The target is a DUF2129 domain-containing protein from Thermoplasmata, and the sequence shown may be just one domain of it. The site is a surface of strands, helices and connecting loops, and the binder is a nanobody.

Target sequence: MVVKEIVGRHRYILFYTNEMGKNEIVRRIKKYGDSIKLAFYNGKYGIVKIPHKEKEQVIGFLRNVGIETIKTSGTIKKLKKLISSSLQA

Starting nanobody: QVQLQESGGGLVQPGGSLRLSCAASGSLSSSNYVGWYRQVPGKERELVATILSDGGTRFADSARGRFTISRGNAKNTVYLQMNNLKPEDTAVYYCWSLRIGRGLYDTWGQGTQVTVSS

Structure prediction before any mutation:
Amino acid sequence: MVVKEIVGRHRYILFYTNEMGKNEIVRRIKKYGDSIKLAFYNGKYGIVKIPHKEKEQVIGFLRNVGIETIKTSGTIKKLKKLISSSLQA
Amino acid sequence: QVQLQESGGGLVQPGGSLRLSCAASGSLSSSNYVGWYRQVPGKERELVATILSDGGTRFADSARGRFTISRGNAKNTVYLQMNNLKPEDTAVYYCWSLRIGRGLYDTWGQGTQVTVSS
Repeated sequence: MVVKEIVGRHRYILFYTNEMGKNEIVRRIKKYGDSIKLAFYNGKYGIVKIPHKEKEQVIGFLRNVGIETIKTSGTIKKLKKLISSSLQA
Repeated sequence: QVQLQESGGGLVQPGGSLRLSCAASGSLSSSNYVGWYRQVPGKERELVATILSDGGTRFADSARGRFTISRGNAKNTVYLQMNNLKPEDTAVYYCWSLRIGRGLYDTWGQGTQVTVSS
């Protein structure tokens, strides 16, 4: 798609915390820089949107600051479905 | 869902070592992630170390170079070896696992106290 050359490709990273506060998540993410965006957080699982080329850097960064990364996807919908299916367990 | 039980916590002097054990009520071989978190009162529970189903290991900056994580010979055990302990390592340490199936299924142990003090 032509749009990806203009904007760049992006990915979504599902991360896990045990009830870390949203403000604390935002504070830690900001230490990485401005290219990482918090797209979803429910107090246990969250999703960040990132440039595709920074995927490995962001994964490493999040783990280094105590946030475990679980799965990546090209769509946020796939990750949200995993989270919602967890509630039915 | 497996139940997890930690052991091996205690009081140790700075510079000392402790080995934490996590015993599961069943096999951890189907768990994508097994690892350790810790919590100081008044602070967020934070990741310390993880071992993945493929044997890969991950560490938070606070643990890198001092701690190692391994699976036991039995499929139901994970260890955290903690060396060169510092007062800031004082916390309750929790064993944790996450299985990815149709959804995400996490399990926590009850915690074991580690105190590093003179």

Residues are numbered sequentially along each chain, not by an antibody scheme. All structures and outcomes here come from computational predictions assessed at the interface, not from measurement.

At the start, the binder's Y33, T50 and R58 gather around target E68, with target R63, T69 and I70 nearby. Binder W96, D106 and W108 surround target Y16, while binder L104, in CDR3, rests against target L14, Y45, L82 and I83. Each round mutates the best design so far, called the template.

Round 1 combines L52→K and G103→R. Predicted affinity for the target is reduced. In the template, L52 in CDR2 makes no steady contact, and G103 in CDR3 only grazes target L82, S85 and S86. The mutant cannot be placed on the target with confidence, so there are no new contacts to interpret.

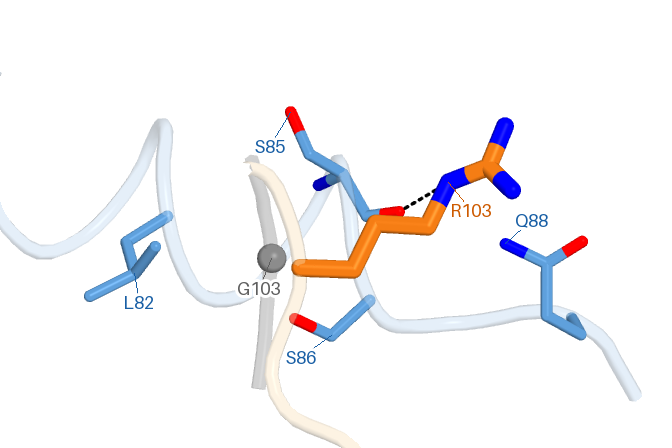
G103→R near target L82, S85, S86 and Q88, with the old side chain gray, the new one orange and target residues blue, as in all the close-ups. In every panel, a dashed line is a polar contact in that particular model; the description keeps to bonds found in a majority of the models.

If G56→S and G103→R are introduced in round 2, binding is expected to weaken. Position 56 in CDR2 has no steady hold on the target as either glycine or serine. R103 lies against target S85, S86 and A89, so the mutant touches more of that helix without benefiting.

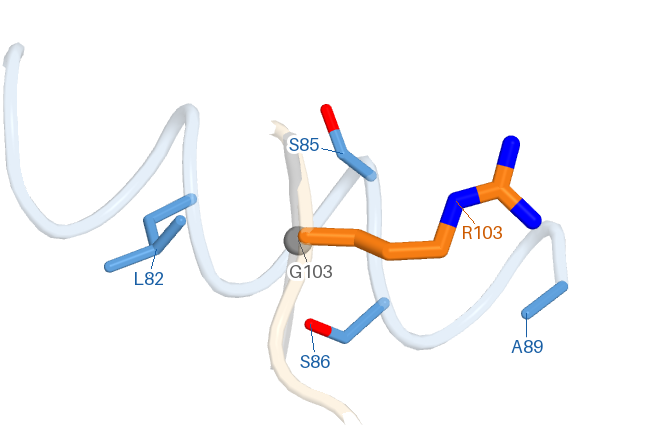
G103→R with target L82, S85, S86 and A89.

When G103→R is applied alone in round 3, the modelled interaction weakens. The arginine packs against target S85, but its neighbour L104 gives up target I83 for S86, and framework L47 loses its backbone hydrogen bond with target G66. A long, charged side chain here probably disturbs the seating of CDR3 while finding no acidic partner.

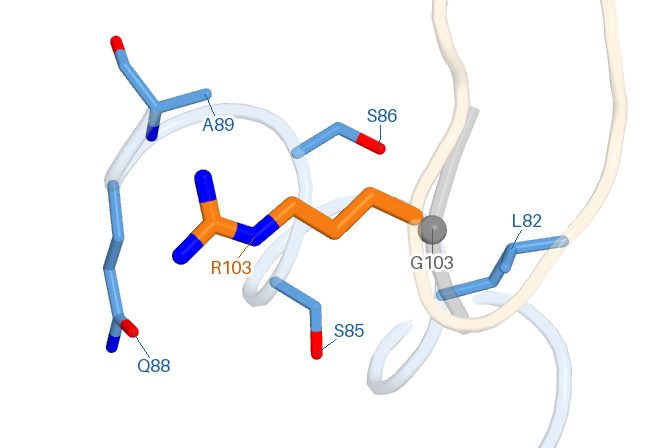
G103→R with target L82, S85, S86, Q88 and A89.

With Y33→T and G103→R, the round 4 design is predicted to bind more loosely. Y33, in CDR1, packs against target E68 and I70 and hydrogen-bonds to the backbone of T69 and I70, whereas threonine merely brushes E68. Binder R58 also loses its salt bridge to E68. Since R103, here against target S85 and S86, is unfavorable alone, the threonine's share of the loss is unclear.

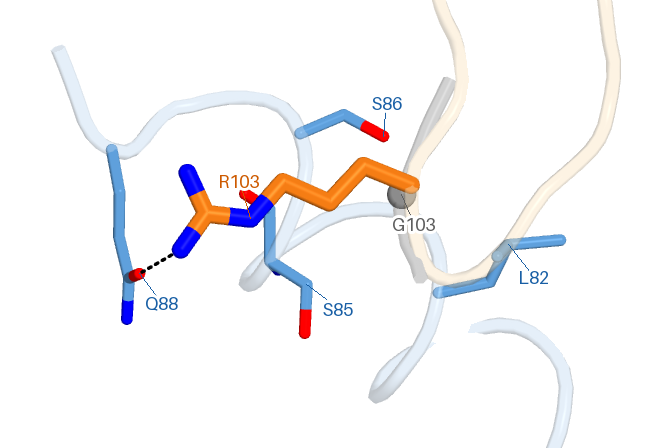
G103→R with target L82, S85, S86 and Q88.

Round 5 makes two CDR3 mutations, L98→V and Y105→I. Predicted affinity falls sharply. The original leucine packs against target I70 and the tyrosine against target A89. Both replacements are smaller and branch close to the backbone, which could cost reach or alter the loop, but the mutant yields no reliable complex in which to check.

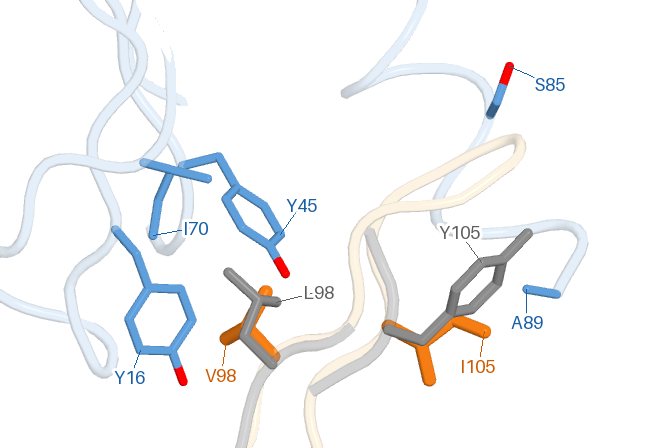
L98→V and Y105→I with target Y16, Y45, I70, S85 and A89.

If L52→K is introduced alone in round 6, binding is expected to weaken. Neither leucine nor lysine engages the target steadily. The losses appear in the framework, where E44 drops its hydrogen bond to the backbone of target G21 and L47 its contacts with target G66 and E68. In this template the lysine seems to shift the fit and give nothing back.

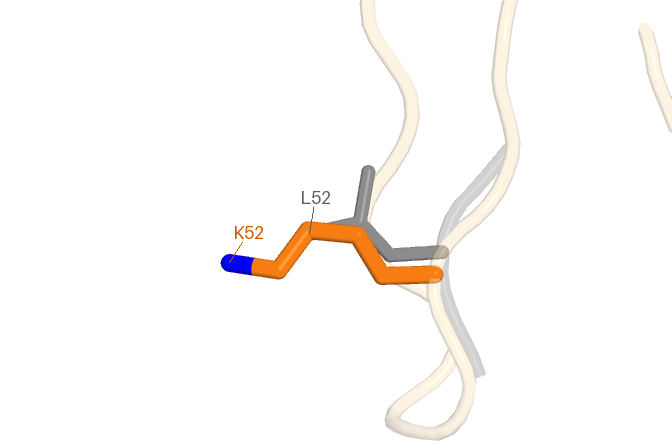
L52→K, with no target residue close enough to draw.

When W96→I is applied in round 7, the predicted hold on the target weakens. Tryptophan, at the base of CDR3, both packs against target Y16 and hydrogen-bonds to it. Isoleucine keeps the packing but has no polar group for the bond, and binder L47 again loses its link to target G66. Hydrophobicity alone appears not to replace the broad indole ring.

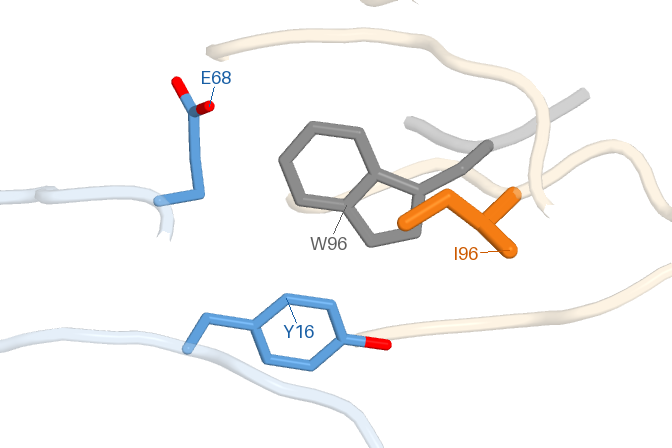
W96→I with target Y16 and E68.

With Y33→R and D106→P, the round 8 design is predicted to bind about as well as the template. R33 keeps the hydrogen bonds to the target backbone and forms a salt bridge with target E68, but it approaches the positive target R63, and binder R58 loses its own bridge to E68. In CDR3, proline still packs against target Y16 but lacks the aspartate's hydrogen bond to it and salt bridge to target K44. Gains and losses may cancel, and the template stays.

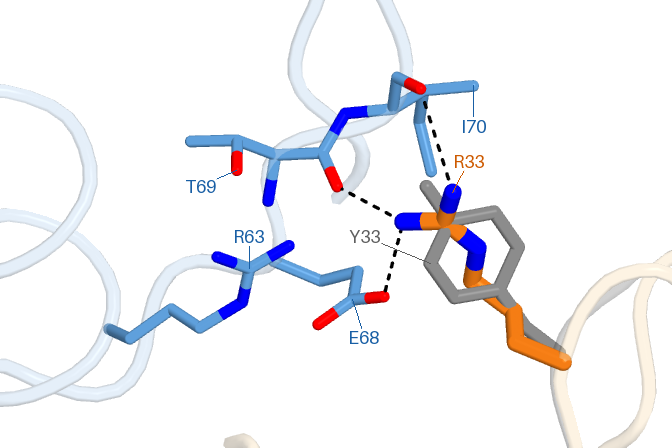
Y33→R with target R63, E68, T69 and I70.

Round 9 pairs I100→D with L104→I, both in CDR3. Predicted affinity is greatly reduced. I100 normally rests on target I70, and L104 on the cluster of target L14, Y45, L82 and I83. A charge beside I70 and a reshaped side chain in that cluster are both plausible liabilities, but no dependable complex emerges, and neither can be singled out.

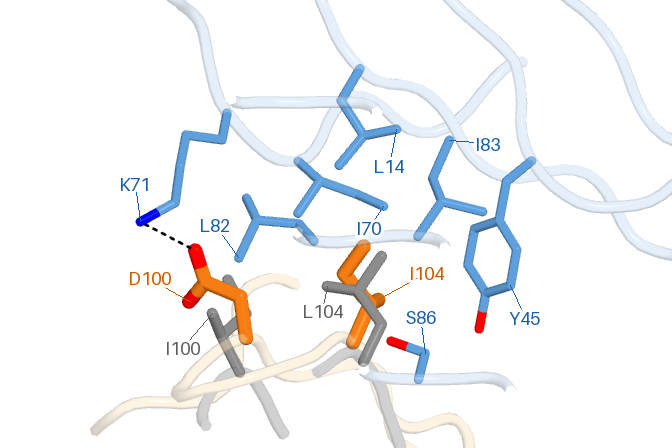
I100→D and L104→I with target L14, Y45, I70, K71, L82, I83 and S86.

If G56→S is introduced alone in round 10, binding is expected to stay about the same. Serine, like glycine, makes no lasting contact, so the template is unchanged. This fits with R103 being the source of the loss in round 2.

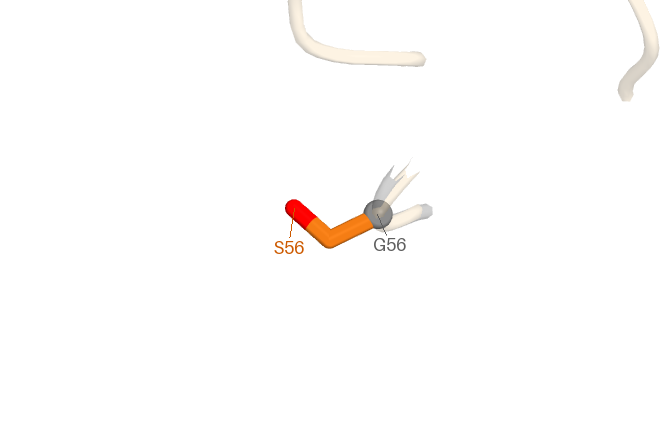
G56→S, with no target residue within drawing range.

When Y33→N and L52→K are applied together in round 11, the modelled interaction strengthens. The compact asparagine hydrogen-bonds to target E68 and the backbone of T69, and neighbouring N32 takes over the bond to the backbone of target I70. Binder W96 gains packing against target E68, and L98 against target Y45. K52 only skims target T69 and I70.

Because the lysine alone was unfavorable, the gain probably depends on N33, either by itself or through the pairing. Both mutations enter the template.

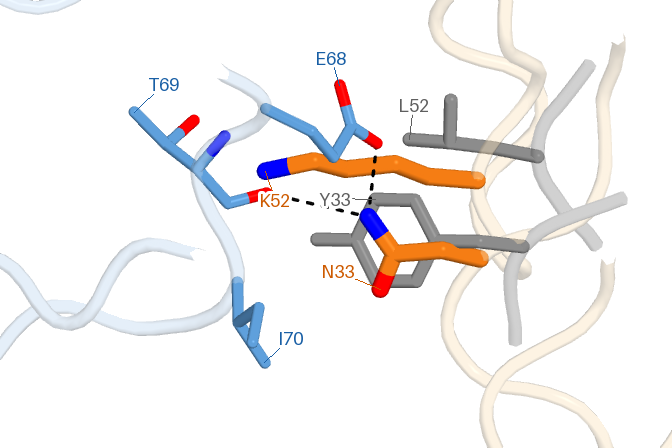
Y33→N and L52→K with target E68, T69 and I70.

With L104→W, the round 12 design is predicted to bind far more loosely. Leucine fits against target L14, Y45, L82 and I83 while its backbone hydrogen-bonds to target S86. With tryptophan there is no trustworthy placement of the binder, which suggests that the ring is too large for this space.

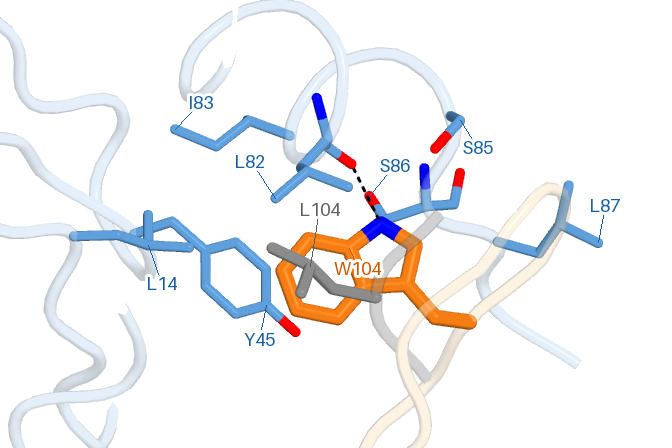
L104→W with target L14, Y45, L82, I83, S85, S86 and L87.

Round 13 makes F59→A in CDR2. Predicted affinity is greatly improved. Phenylalanine has only glancing contact with target R63 and N64, and alanine only with N64. The gains come from other binder residues: T50 now hydrogen-bonds to target R63, K52 packs against it, and R58 packs against target G60. Removing the ring apparently lets CDR2 settle onto this helix, and A59 joins the template.

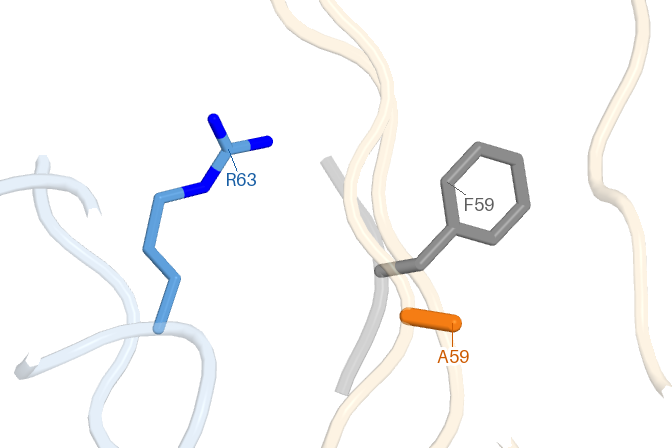
F59→A with target R63.

If T50→H and R102→I are introduced in round 14, binding is expected to weaken greatly. In CDR2, threonine hydrogen-bonds to both target R63 and E68, while histidine keeps only E68. Binder K52 loses its packing against R63, and R58 its contacts with target G60 and N64. Position 102 in CDR3 hardly meets the target before or after. The contacts point to the bulkier histidine, although it is not tested alone.

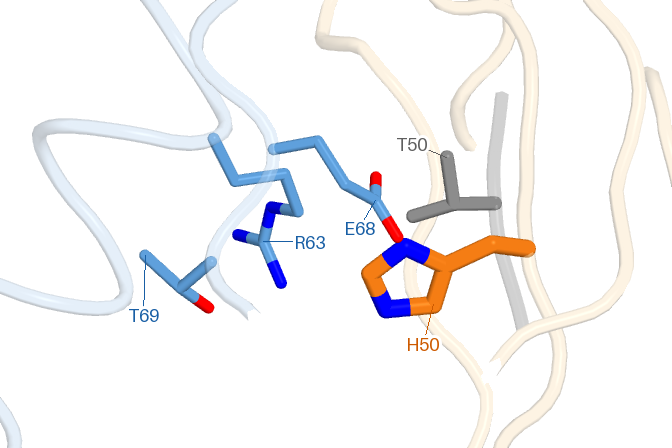
T50→H with target R63, E68 and T69.

When Y105→P is applied in round 15, the predicted hold on the target weakens greatly. By now the tyrosine only brushes target Y45, and proline only brushes target S86 and A89. Yet binder I100 and G101 find new contacts on that helix, while N32, L47 and K52 lose contacts with target I70, E68 and R63, respectively. Proline restricts the backbone, so it may reshape CDR3 and tilt the whole binder.

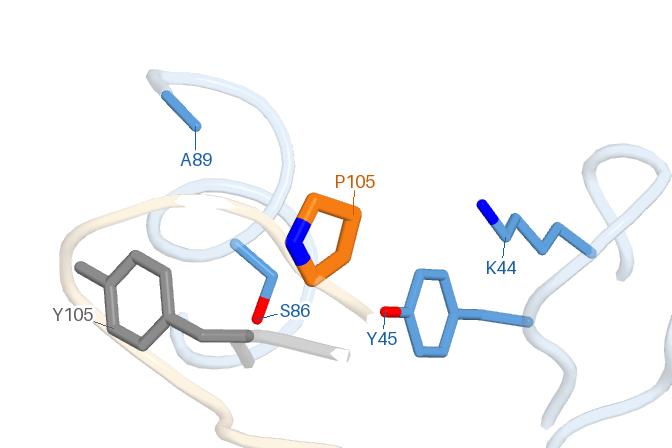
Y105→P with target K44, Y45, S86 and A89.

With N33→R and G103→R, the round 16 design is predicted to bind much more loosely. R33 forms a salt bridge with target E68 and bonds to the backbone of T69 and I70, but again sits near the like charge of target R63. Binder T50 and K52 lose contacts with R63, and N32 its bond to I70. R103 lies along target S85, S86 and A89 and is already a known liability, so both mutations may contribute.

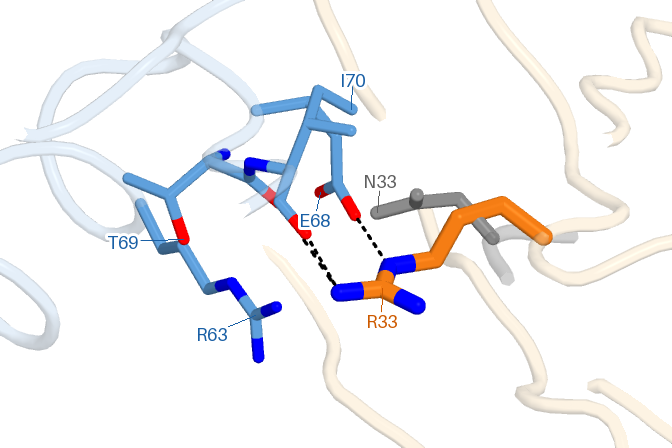
N33→R with target R63, E68, T69 and I70.

Round 17 combines K52→F and L104→I. Predicted affinity drops steeply. In this template K52 hydrogen-bonds to the side chain and backbone of target T69. Phenylalanine packs against target R63 and E68 but cannot make those bonds, and binder N32, N33 and Y37 also lose contacts. I104 keeps the leucine's partners, so the visible damage lies nearer position 52, though a poorer fit of isoleucine cannot be excluded.

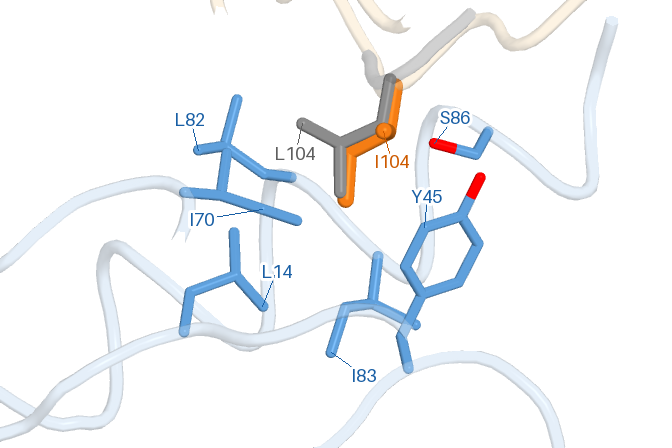
L104→I with target L14, Y45, I70, L82, I83 and S86.

If G103→S and L104→V are introduced in round 18, binding is expected to weaken greatly. Serine adds packing against target S85. The shorter valine keeps target Y45 and L82 and gains a backbone hydrogen bond with L82, but no longer reaches L14 or I83. Binder N32, L47 and K52 lose contacts too. An underfilled hydrophobic cluster is a likely cause, although the loss of glycine may also matter.

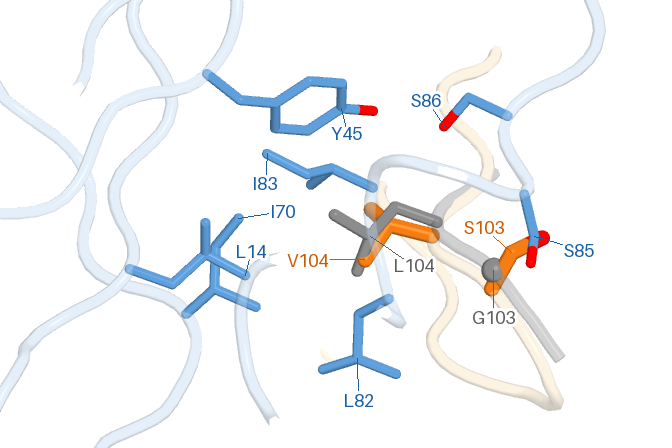
G103→S and L104→V with target L14, Y45, I70, L82, I83, S85 and S86.

When G56→D and T57→D are applied in round 19, the modelled interaction strengthens. Both CDR2 positions previously just grazed target R63. D56 now makes a salt bridge and a backbone hydrogen bond to it, D57 remains peripheral, and binder R58 no longer holds its charge close to R63. Negative charge plausibly suits an arginine flanked by the binder's own positive residues. D56 has the direct contacts, but the gain belongs to the pair, and both are kept.

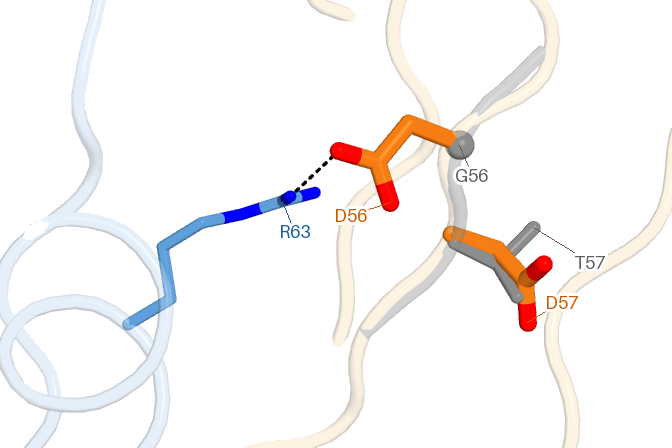
G56→D and T57→D with target R63.

This last template is the best design overall. It carries Y33→N, L52→K, G56→D, T57→D and F59→A, has a confidently modelled interface, and is predicted to bind far better than the starting nanobody.

Final nanobody: QVQLQESGGGLVQPGGSLRLSCAASGSLSSSNNVGWYRQVPGKERELVATIKSDGDDRAADSARGRFTISRGNAKNTVYLQMNNLKPEDTAVYYCWSLRIGRGLYDTWGQGTQVTVSS

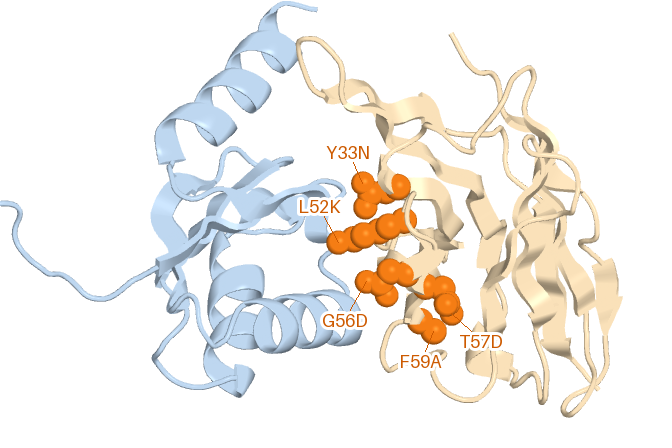
The final complex, with the target pale blue, the binder pale orange and side chains that differ from the start as orange spheres.

Around target R63, E68, T69 and I70, the predictions favor a close-fitting polar network from CDR1 and CDR2. Binder N32 and N33 supply hydrogen bonds along the strand, a small T50 links R63 with E68, and aspartates at 56 and 57 complement R63. Alanine at 59 appears to make room for this arrangement. Lysine at 52 is favored only in context, as part of the design that also carries N33.

In CDR3, the predictions favor keeping leucine at 104 for target L14, Y45, L82 and I83, and tryptophan at 96 for target Y16. The final design also retains hydrophobic L98 and I100 against target I70, and D106 between target Y16 and K44, though none of these is tested alone.

The predictions argue against arginine at 103, proline at 105, and bulk at 59 or 104, and less directly against histidine at 50 or a shortened side chain at 104. Even residues that scarcely touch the target deserve care, since they can change how their neighbours meet it.